The target is an N-acetyltransferase from Nocardioidaceae, and the binder is a nanobody. The chemical problem is one of contrast. The chosen site offers a greasy, partly aromatic patch that rewards burying a large side chain, but acidic residues surround it, with a single arginine among them. A binder has to fill the patch while satisfying, or at least not offending, the charges around it.

No binding was measured: the structures and the effects described here are all computed by a structure prediction model.

Target sequence: MRLPATVATERLTLDLILPDEAARMVAATPDGRDPRWHPDYPRQDDRDAASMVKGSDAGAGWGPRHVTRTFDGLVFGSIGFFGPPAPADDGVDEAEIGYGLVADARGRGVATEAVRALLAQADALGVRVRASVLPDNAASIRVLAKCGFTELRGANEDGELVMARPLRSPG

Starting nanobody sequence: QVQLVESGGGLVQPGGRLRLSCAASGFTFSLYSMQWYRQSPGTERELVAAIWAADGSTDYGDSVKGRFTISRDNAKTTVYLEMNSLKPEDTATYYCSATRFWRTYWGRGTQVTVSS

Modelled complex:
Amino acid sequence: MRLPATVATERLTLDLILPDEAARMVAATPDGRDPRWHPDYPRQDDRDAASMVKGSDAGAGWGPRHVTRTFDGLVFGSIGFFGPPAPADDGVDEAEIGYGLVADARGRGVATEAVRALLAQADALGVRVRASVLPDNAASIRVLAKCGFTELRGANEDGELVMARPLRSPG
Amino acid sequence: QVQLVESGGGLVQPGGRLRLSCAASGFTFSLYSMQWYRQSPGTERELVAAIWAADGSTDYGDSVKGRFTISRDNAKTTVYLEMNSLKPEDTATYYCSATRFWRTYWGRGTQVTVSS
């Protein structure tokens, strides 16, 4: 199963992070900075997500993506899946989504818009999406609720709430 | 249950040494990159050092390069910060963190004070 290299929304462009750029994000040297990066990007979480990019084709499109403001090209977050889809206990292919934004980009519907765009891609392939979130992260719980993560699976071993978005029926 | 518990902080004179430890439990330690951050009152947390899970490589903030060393012991599920040539501007609460992709856990912090 393969996702497109670029996913566009009304305001955002979600491009796969490719190996050379991922290496620059991980290294975080001043001369390796892309001038499009927000001053607070990459955050440590974004750098660690970039470290999953291993000189392959970005995991057939399931790897991390920049969250880019389309009108001026500013990169201010990352979004993607912890890995490609794998069968869940019920045999449905499932992947876990993660994301993060620099602080001054939060609270403007950006996370919801980015998550919905990747959910549409997963829906087209019949892949169910889950997320894990600490119970005190009200902002992320609100985003997940808005995006239809209505299947509550309780807490994992790390005390995170596991929420899944049921697949839509075809037709 | 995830726990990160820092220790080894204290009061030290300029030019002195300290070794911080962070004992980790409740997650698969070897899969997580580890970091030390620090924060003084009225400022944002800043990255001091990182050690990557994938290859064990390290990064340092510019103000601590050559003076601080991060290391990890996967068998003891512990990350360390060896701090040498300490300066008054190193005074802060030091926090351990563990990161795997967009998932991050934090410790409670340990105080380091560098003063005559």
């Amino acid at each position: 199963m393969r996702l497109p290299a670029t996913v566009a929304t009304e305001r955002l462009t979600l491009d796969l992070i490719l190996p050379d750029e991922a290496a620059r994000m991980v290294a975080a040297t001043p001369d390796g900075r892309d001038p499009r990066w927000h001053p607070d990007y990459p955050r440590q979480d974004d750098r660690d997500a970039a470290s999953m990019v291993k000189g392959s084709d970005a995991g057939a499109g399931w790897g991390p993506r920049h969250v880019t403001r389309t009108f001026d090209g500013l990169v201010f977050g990352s979004i993607g899946f912890f890995g490609p889809p794998a069968p869940a206990d019920d045999g449905v292919d499932e992947a876990e989504i993660g994301y993060g934004l620099v602080a001054d980009a939060r609270g403007r519907g950006v996370a919801t818009e980015a998550v919905r765009a990747l959910l549409a891609q997963a829906d087209a392939l019949g892949v169910r999406v889950r997320a894990s979130v600490l119970p005190d992260n009200a902002a992320s719980i609100r985003v997940l609720a808005k995006c239809g993560f209505t299947e509550l699976r309780g807490a994992n071993e790390d005390g995170e709430l596991v929420m899944a978005r049921p697949l839509r029926s075809p037709g | 249950q995830v726990q990160l518990v820092e220790s080894g902080g204290g009061l030290v004179q300029p030019g002195g040494r300290l070794r911080l430890s962070c004992a980790a439990s409740g997650f698969t330690f070897s899969l997580y990159s580890m970091q030390w951050y620090r924060q003084s009152p009225g400022t944002e947390r800043e990255l001091v050092a990182a050690i990557w899970a994938a290859d064990g490589s390290t990064d340092y903030g510019d103000s601590v390069k050559g003076r601080f060393t991060i290391s990890r012991d996967n068998a003891k599920t512990t990350v360390y910060l060896e701090m040498n040539s300490l300066k008054p501007e190193d005074t802060a609460t030091y926090y351990c963190s563990a990161t795997r992709f967009w998932r991050t856990y934090w410790g409670r912090g340990t105080q380091v004070t560098v003063s005559s």

Residues are numbered sequentially along each chain, not by an antibody scheme. In the starting model, binder W102 in CDR3 fills the greasy patch, touching target A49, P64, I79, F82 and Y99 and hydrogen-bonding to S78. Binder R103 forms salt bridges with target E96 and E160, and binder D59 pairs with target R47. Binder S33 in CDR1 hydrogen-bonds to target D48, which also meets W52 of CDR2 and T99 and F101 of CDR3. The starting design is the first current lead. Each variant below is built on the current lead and compared with it.

**Variant 1: W52Y with R103N**

With the mutations W52Y (CDR2) and R103N (CDR3) made together, predicted binding is essentially unchanged, and the starting design remains the current lead. Y52 keeps the tryptophan's contacts with target V26, R47, D48 and S51 and adds a hydrogen bond to Q44. N103 gives up the salt bridges to E96 and E160 for hydrogen bonds to E160 and the backbone of S132. The D59–R47 salt bridge also disappears. Gains and losses may offset each other, but the pair cannot be separated.

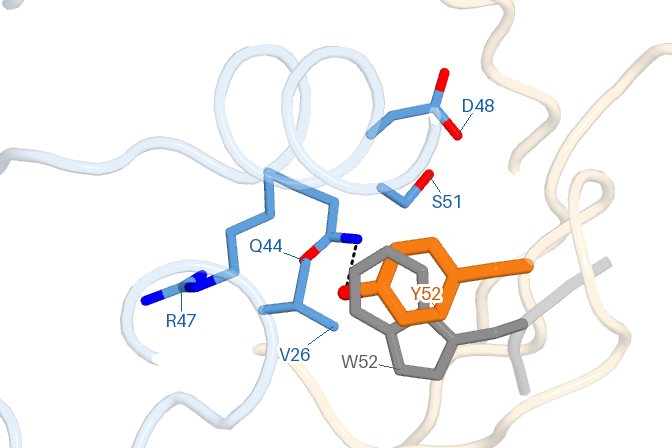
Close-up of W52Y with target residues V26, Q44, R47, D48 and S51; the old side chain is gray, the new one orange and the target blue. Here and below, any dashes link polar atoms that lie close in one sampled model; the text counts only contacts that most of the models share.

**Variant 2: S33M**

The mutation S33M, in CDR1, sends computed binding down sharply; the current lead stays. Serine's hydrogen bond to target D48 is lost, and the model does not place M33 with any confidence. Methionine is larger and cannot replace that polar contact, a plausible reason for the drop.

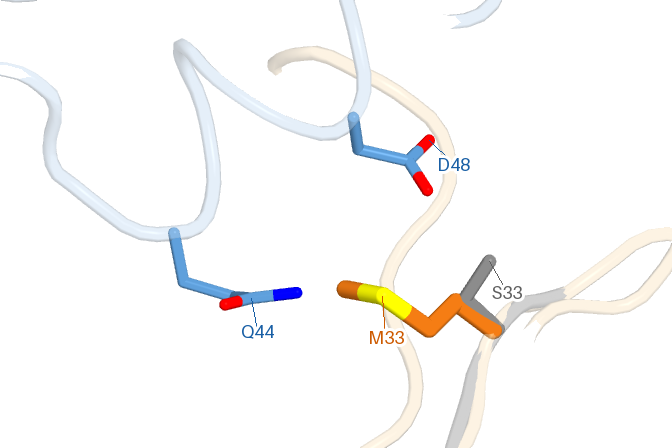
S33M laid onto the earlier design's pose, with target residues Q44 and D48.

**Variant 3: T99E**

For T99E, in CDR3, predicted affinity falls by a large margin, and the lead is retained. T99 rests against target D45 and D48, whereas E99 has no reliable position in the model. The likely reason is charge: glutamate brings a negative group to a spot already lined by two aspartates.

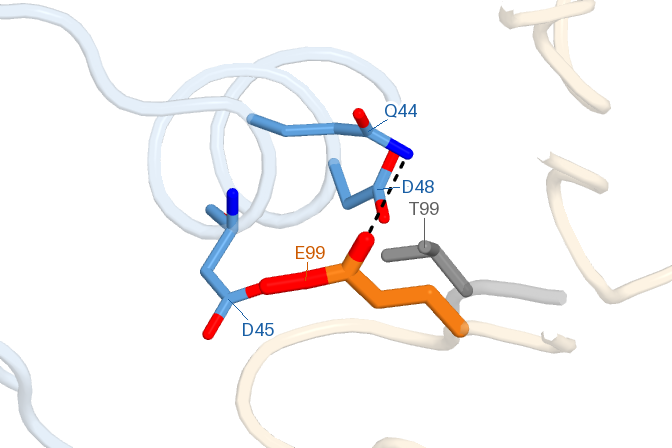
Close-up of T99E with target residues Q44, D45 and D48.

**Variant 4: W52F**

The single mutation W52F comes out ahead in the prediction, by a clear margin, and becomes the current lead. F52 still contacts target V26, R47 and S51 but no longer D48. Elsewhere, F101 loses its packing against D48 and W102 its contact with M52. The contact list therefore shrinks and does not explain the gain; perhaps the smaller aromatic ring simply fits with less strain.

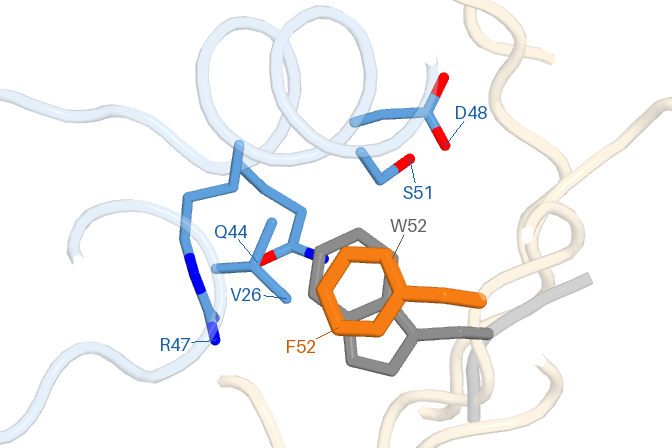
Close-up of W52F with target residues V26, Q44, R47, D48 and S51.

**Variant 5: S33Q with W102V**

Combining S33Q with W102V leaves the design far behind in the prediction, so the W52F design stays in front. Neither new side chain is confidently placed. At stake are serine's hydrogen bond to target D48 and the tryptophan's broad contact with the greasy patch, including its bond to S78. Valine is much too small to cover the same surface, but the pair does not show how much each mutation costs.

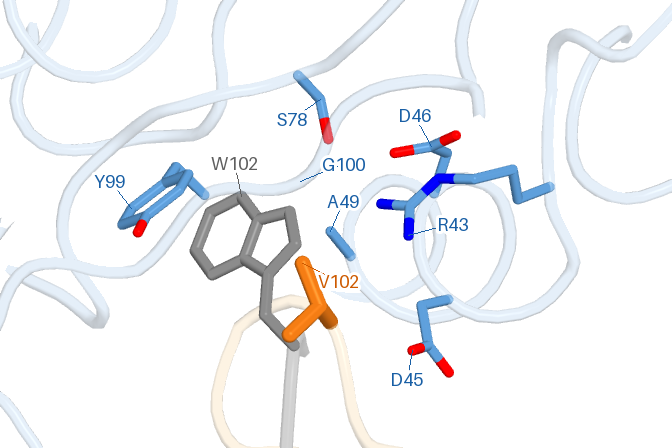
Close-up of W102V with target residues R43, D45, D46, A49, S78, Y99 and G100.

**Variant 6: S33T**

S33T is a conservative mutation, adding one methyl group, yet predicted binding is greatly reduced and the lead does not change. T33 even keeps the hydrogen bond to target D48. The contacts therefore do not account for the loss; the extra bulk may be poorly tolerated here.

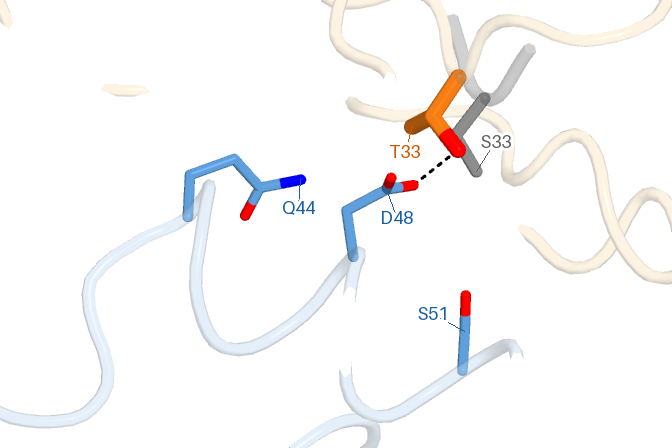
Close-up of S33T with target residues Q44, D48 and S51.

**Variant 7: S33N with R100F**

When S33N is paired with R100F in CDR3, computed binding goes down heavily, and the current lead holds. The new residues make contacts of their own: N33 hydrogen-bonds to target D48 and S51, and F100 reaches M52 and F82, where R100 made only marginal contact with D48 and F82. The cost appears nearby, as Q35 loses Q44, T99 loses D45, and F101 loses its backbone hydrogen bond to D48. New contacts seem to come at the expense of established ones, though which mutation is responsible is unclear.

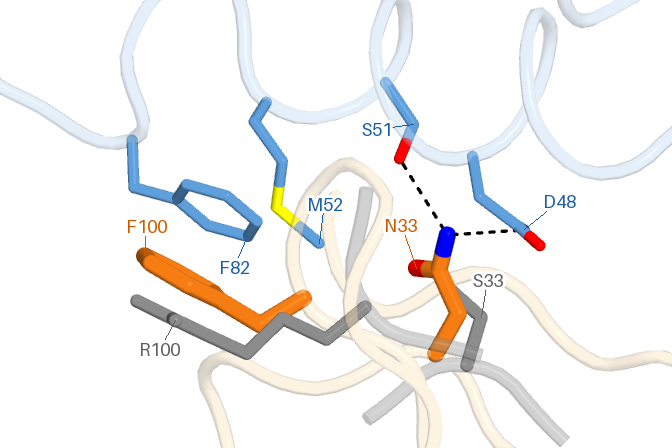
Close-up of S33N and R100F with target residues D48, S51, M52 and F82.

**Variant 8: R100G**

R100G comes out far behind in the prediction, and the lead is kept. This is surprising from the contacts alone, since R100 only grazes target D48 and F82. G100 has no confident placement. Glycine removes the side chain and makes the backbone more flexible, which may unsettle the CDR3 loop.

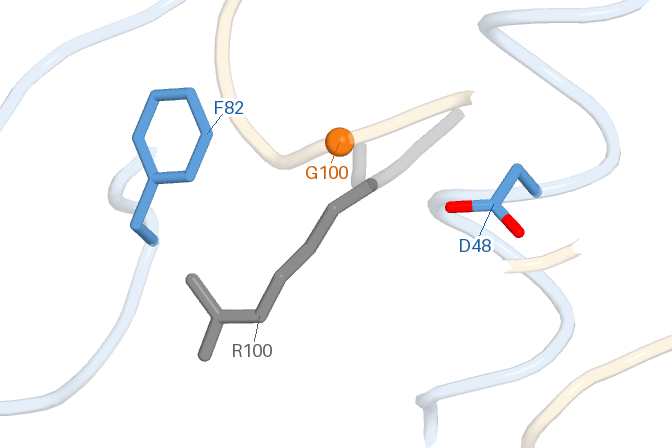
R100G laid onto the earlier design's pose, with target residues D48 and F82.

**Variant 9: S33N**

With S33N as the only mutation, predicted affinity again falls steeply, leaving the lead in place. Here the model gives N33 no dependable position, and the serine's bond to target D48 is gone. Asparagine is polar enough to hydrogen-bond, so its greater size is the more likely difficulty.

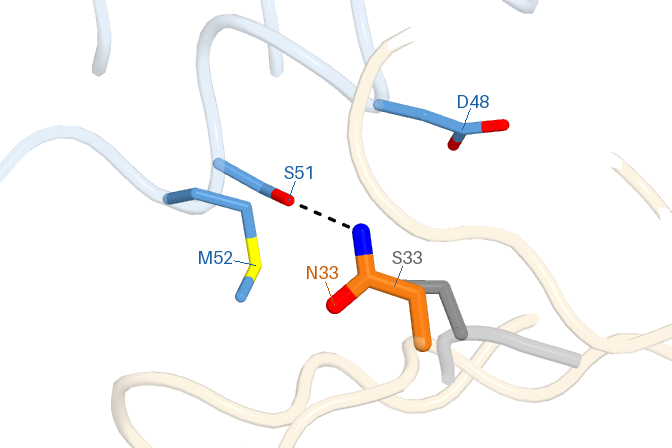
Close-up of S33N with target residues D48, S51 and M52.

**Variant 10: L31Y with S33R**

The CDR1 pair L31Y and S33R gives a large drop in computed binding; the current lead is unaffected. L31 has only a glancing contact with target M52, while S33 holds D48. Neither replacement is confidently positioned. Arginine's positive charge might be expected to suit an aspartate, but its length may outweigh that benefit. The share due to L31Y is unknown.

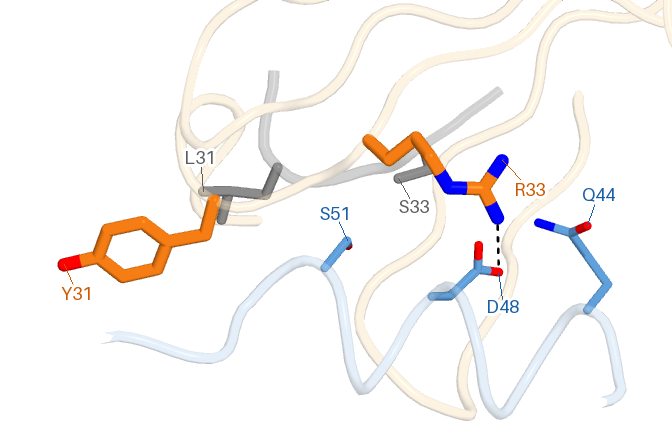
Close-up of S33R and L31Y with target residues Q44, D48 and S51.

**Variant 11: S33Y**

Under S33Y, predicted binding is reduced severely, and the lead stays as it is. The hydrogen bond from S33 to target D48 has no confident successor in Y33. Tyrosine carries a hydroxyl, as serine does, but on a bulky ring that this position probably cannot house.

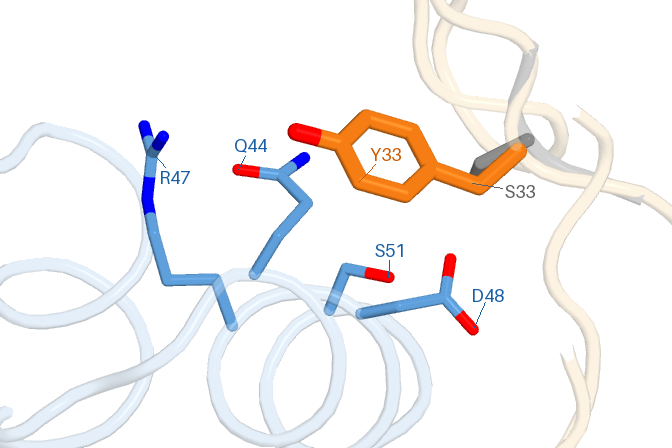
S33Y laid onto the earlier design's pose, with target residues Q44, R47, D48 and S51.

**Variant 12: W102Q**

Changing only the central CDR3 tryptophan, W102Q makes predicted affinity fall by a wide margin; the current lead remains. W102 covers target A49, P64, I79, F82 and Y99 and bonds to S78, and Q102 cannot be placed with confidence. Glutamine can hydrogen-bond, but it lacks the aromatic surface that this greasy patch appears to need.

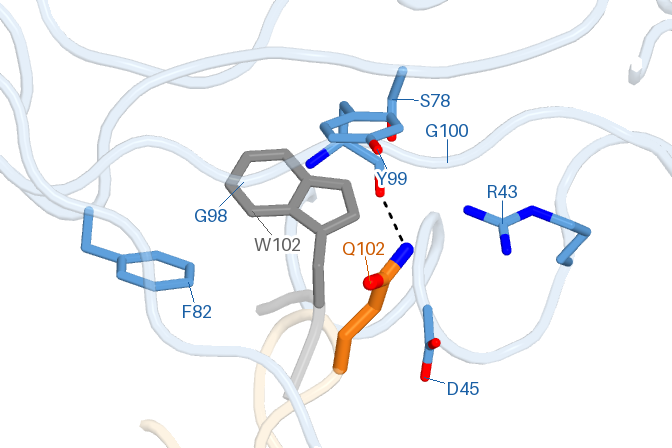
Close-up of W102Q with target residues R43, D45, S78, F82, G98, Y99 and G100.

**Variant 13: G26L with S33A**

Together, the CDR1 mutations G26L and S33A come out behind in the prediction, a plain loss rather than a drastic one, and the lead is not replaced. A33 still touches target D48 but cannot hydrogen-bond to it through its side chain. L26, like G26, is only marginally in contact with D158. F27 gains contacts with E157 and D158, and F52 touches D48. Losing the polar contact at position 33 may outweigh these gains, although G26L could contribute too.

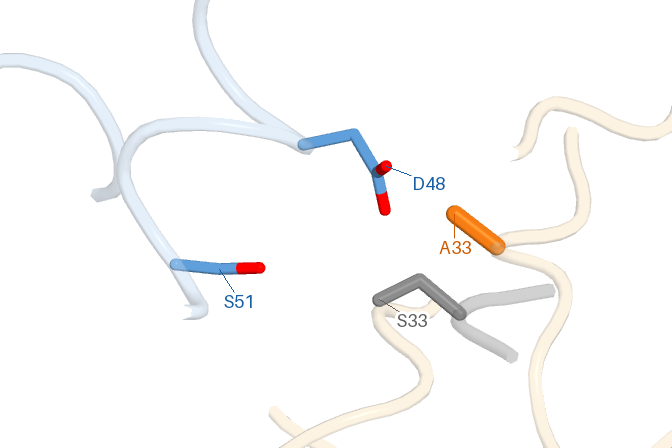
Close-up of S33A with target residues D48 and S51.

**Variant 14: S33I**

S33I leaves predicted binding drastically reduced, and the lead carries on unchanged. I33 has no trustworthy pose, and the hydrogen bond to target D48 is lost. Isoleucine is both bulkier than serine and unable to make a polar side-chain contact with an aspartate.

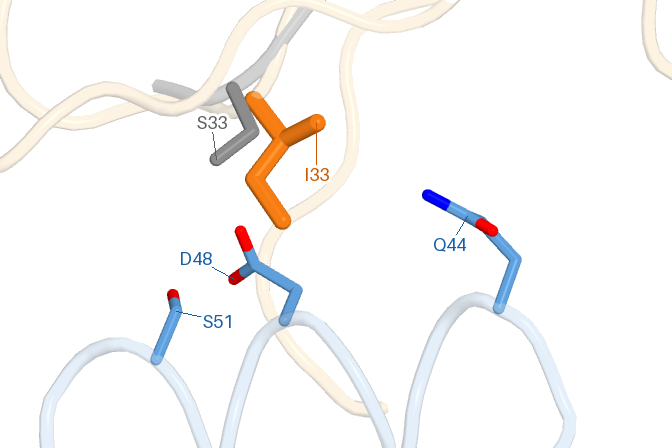
S33I laid onto the earlier design's pose, with target residues Q44, D48 and S51.

**Variant 15: R100Y with Y105W**

For the CDR3 pair R100Y and Y105W, computed binding goes up clearly, and the design carrying both becomes the current lead. Y100 settles against target M52 and F82, where the arginine had little contact. W105 gives up Y105's hydrogen bonds to D158 and E160 but lies against both residues. Added aromatic surface is a reasonable explanation, though the gain cannot be divided between the two.

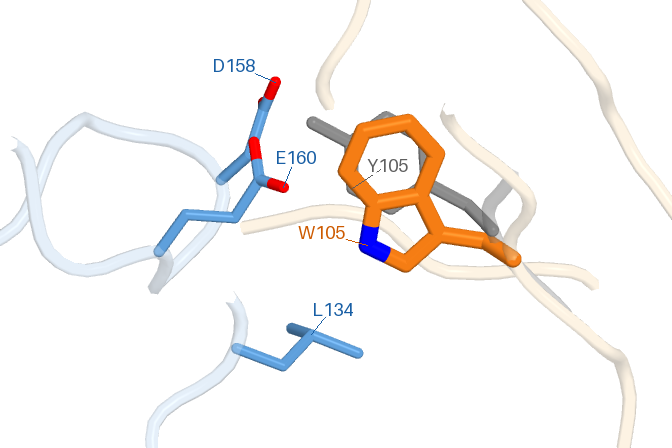
Close-up of Y105W with target residues L134, D158 and E160.

**Variant 16: F101M**

With F101M, predicted binding is improved by a clear step, and this design takes over as the current lead. M101 keeps the backbone hydrogen bond to target D48 and the same neighbours, A49, M52 and F82. The differences lie elsewhere: L47 now meets Q44, and W102 adds F81. Methionine's flexible, greasy side chain may let its surroundings settle better, but its own contacts do not show why.

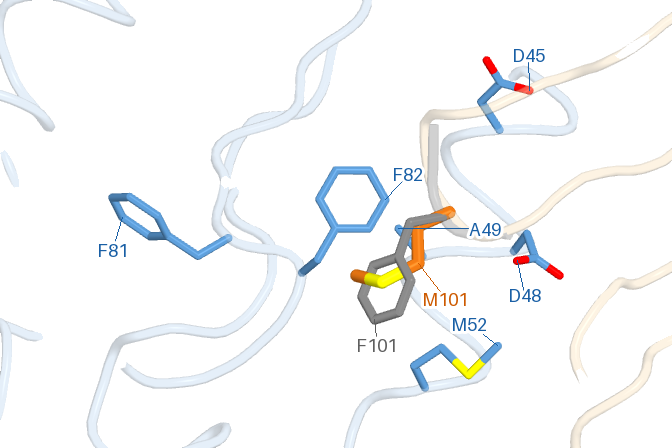
Close-up of F101M with target residues D45, D48, A49, M52, F81 and F82.

**The overall best design**

The best design is the one from variant 16, carrying W52F, R100Y, F101M and Y105W. Its predicted advantage over the starting nanobody is large.

Final nanobody sequence: QVQLVESGGGLVQPGGRLRLSCAASGFTFSLYSMQWYRQSPGTERELVAAIFAADGSTDYGDSVKGRFTISRDNAKTTVYLEMNSLKPEDTATYYCSATYMWRTWWGRGTQVTVSS

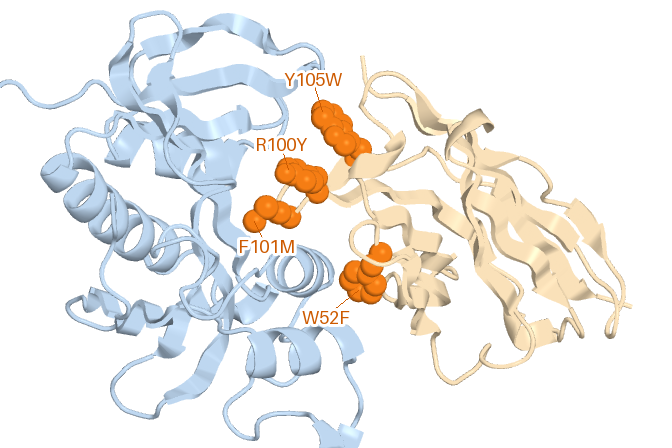
The whole final complex, target pale blue and binder pale orange, with the side chains that differ from the start as orange spheres.

**What this target wants from a binder**

The predictions favor a large aromatic residue at binder position 102, where tryptophan fills the patch around target A49, P64, I79, F82 and Y99. Glutamine there is strongly disfavored, and valine failed only alongside S33Q.

Position 33 favors serine, small and able to hydrogen-bond to target D48. Every replacement tried does worse, including threonine, which keeps that bond. The loss is milder with alanine, though that came with G26L. Larger side chains are best avoided.

At position 52, phenylalanine is favored over tryptophan beside target V26, R47 and S51; tyrosine, tested only with R103N, roughly breaks even. Position 101 favors methionine over phenylalanine, with the backbone bond to D48 kept.

At position 100, glycine is to be avoided. Tyrosine against target M52 and F82 looks favorable, as does tryptophan at 105 near D158 and E160, but the two were tested only together. Phenylalanine at 100 remains unresolved, because it came with S33N, which does badly alone.

Charge needs care. Near target D45 and D48, threonine at 99 is preferred to glutamate. The final model keeps R103 paired with target E96 and E160, and D59 with R47. These matched charges are sensible to retain, though no variant tests either one in isolation.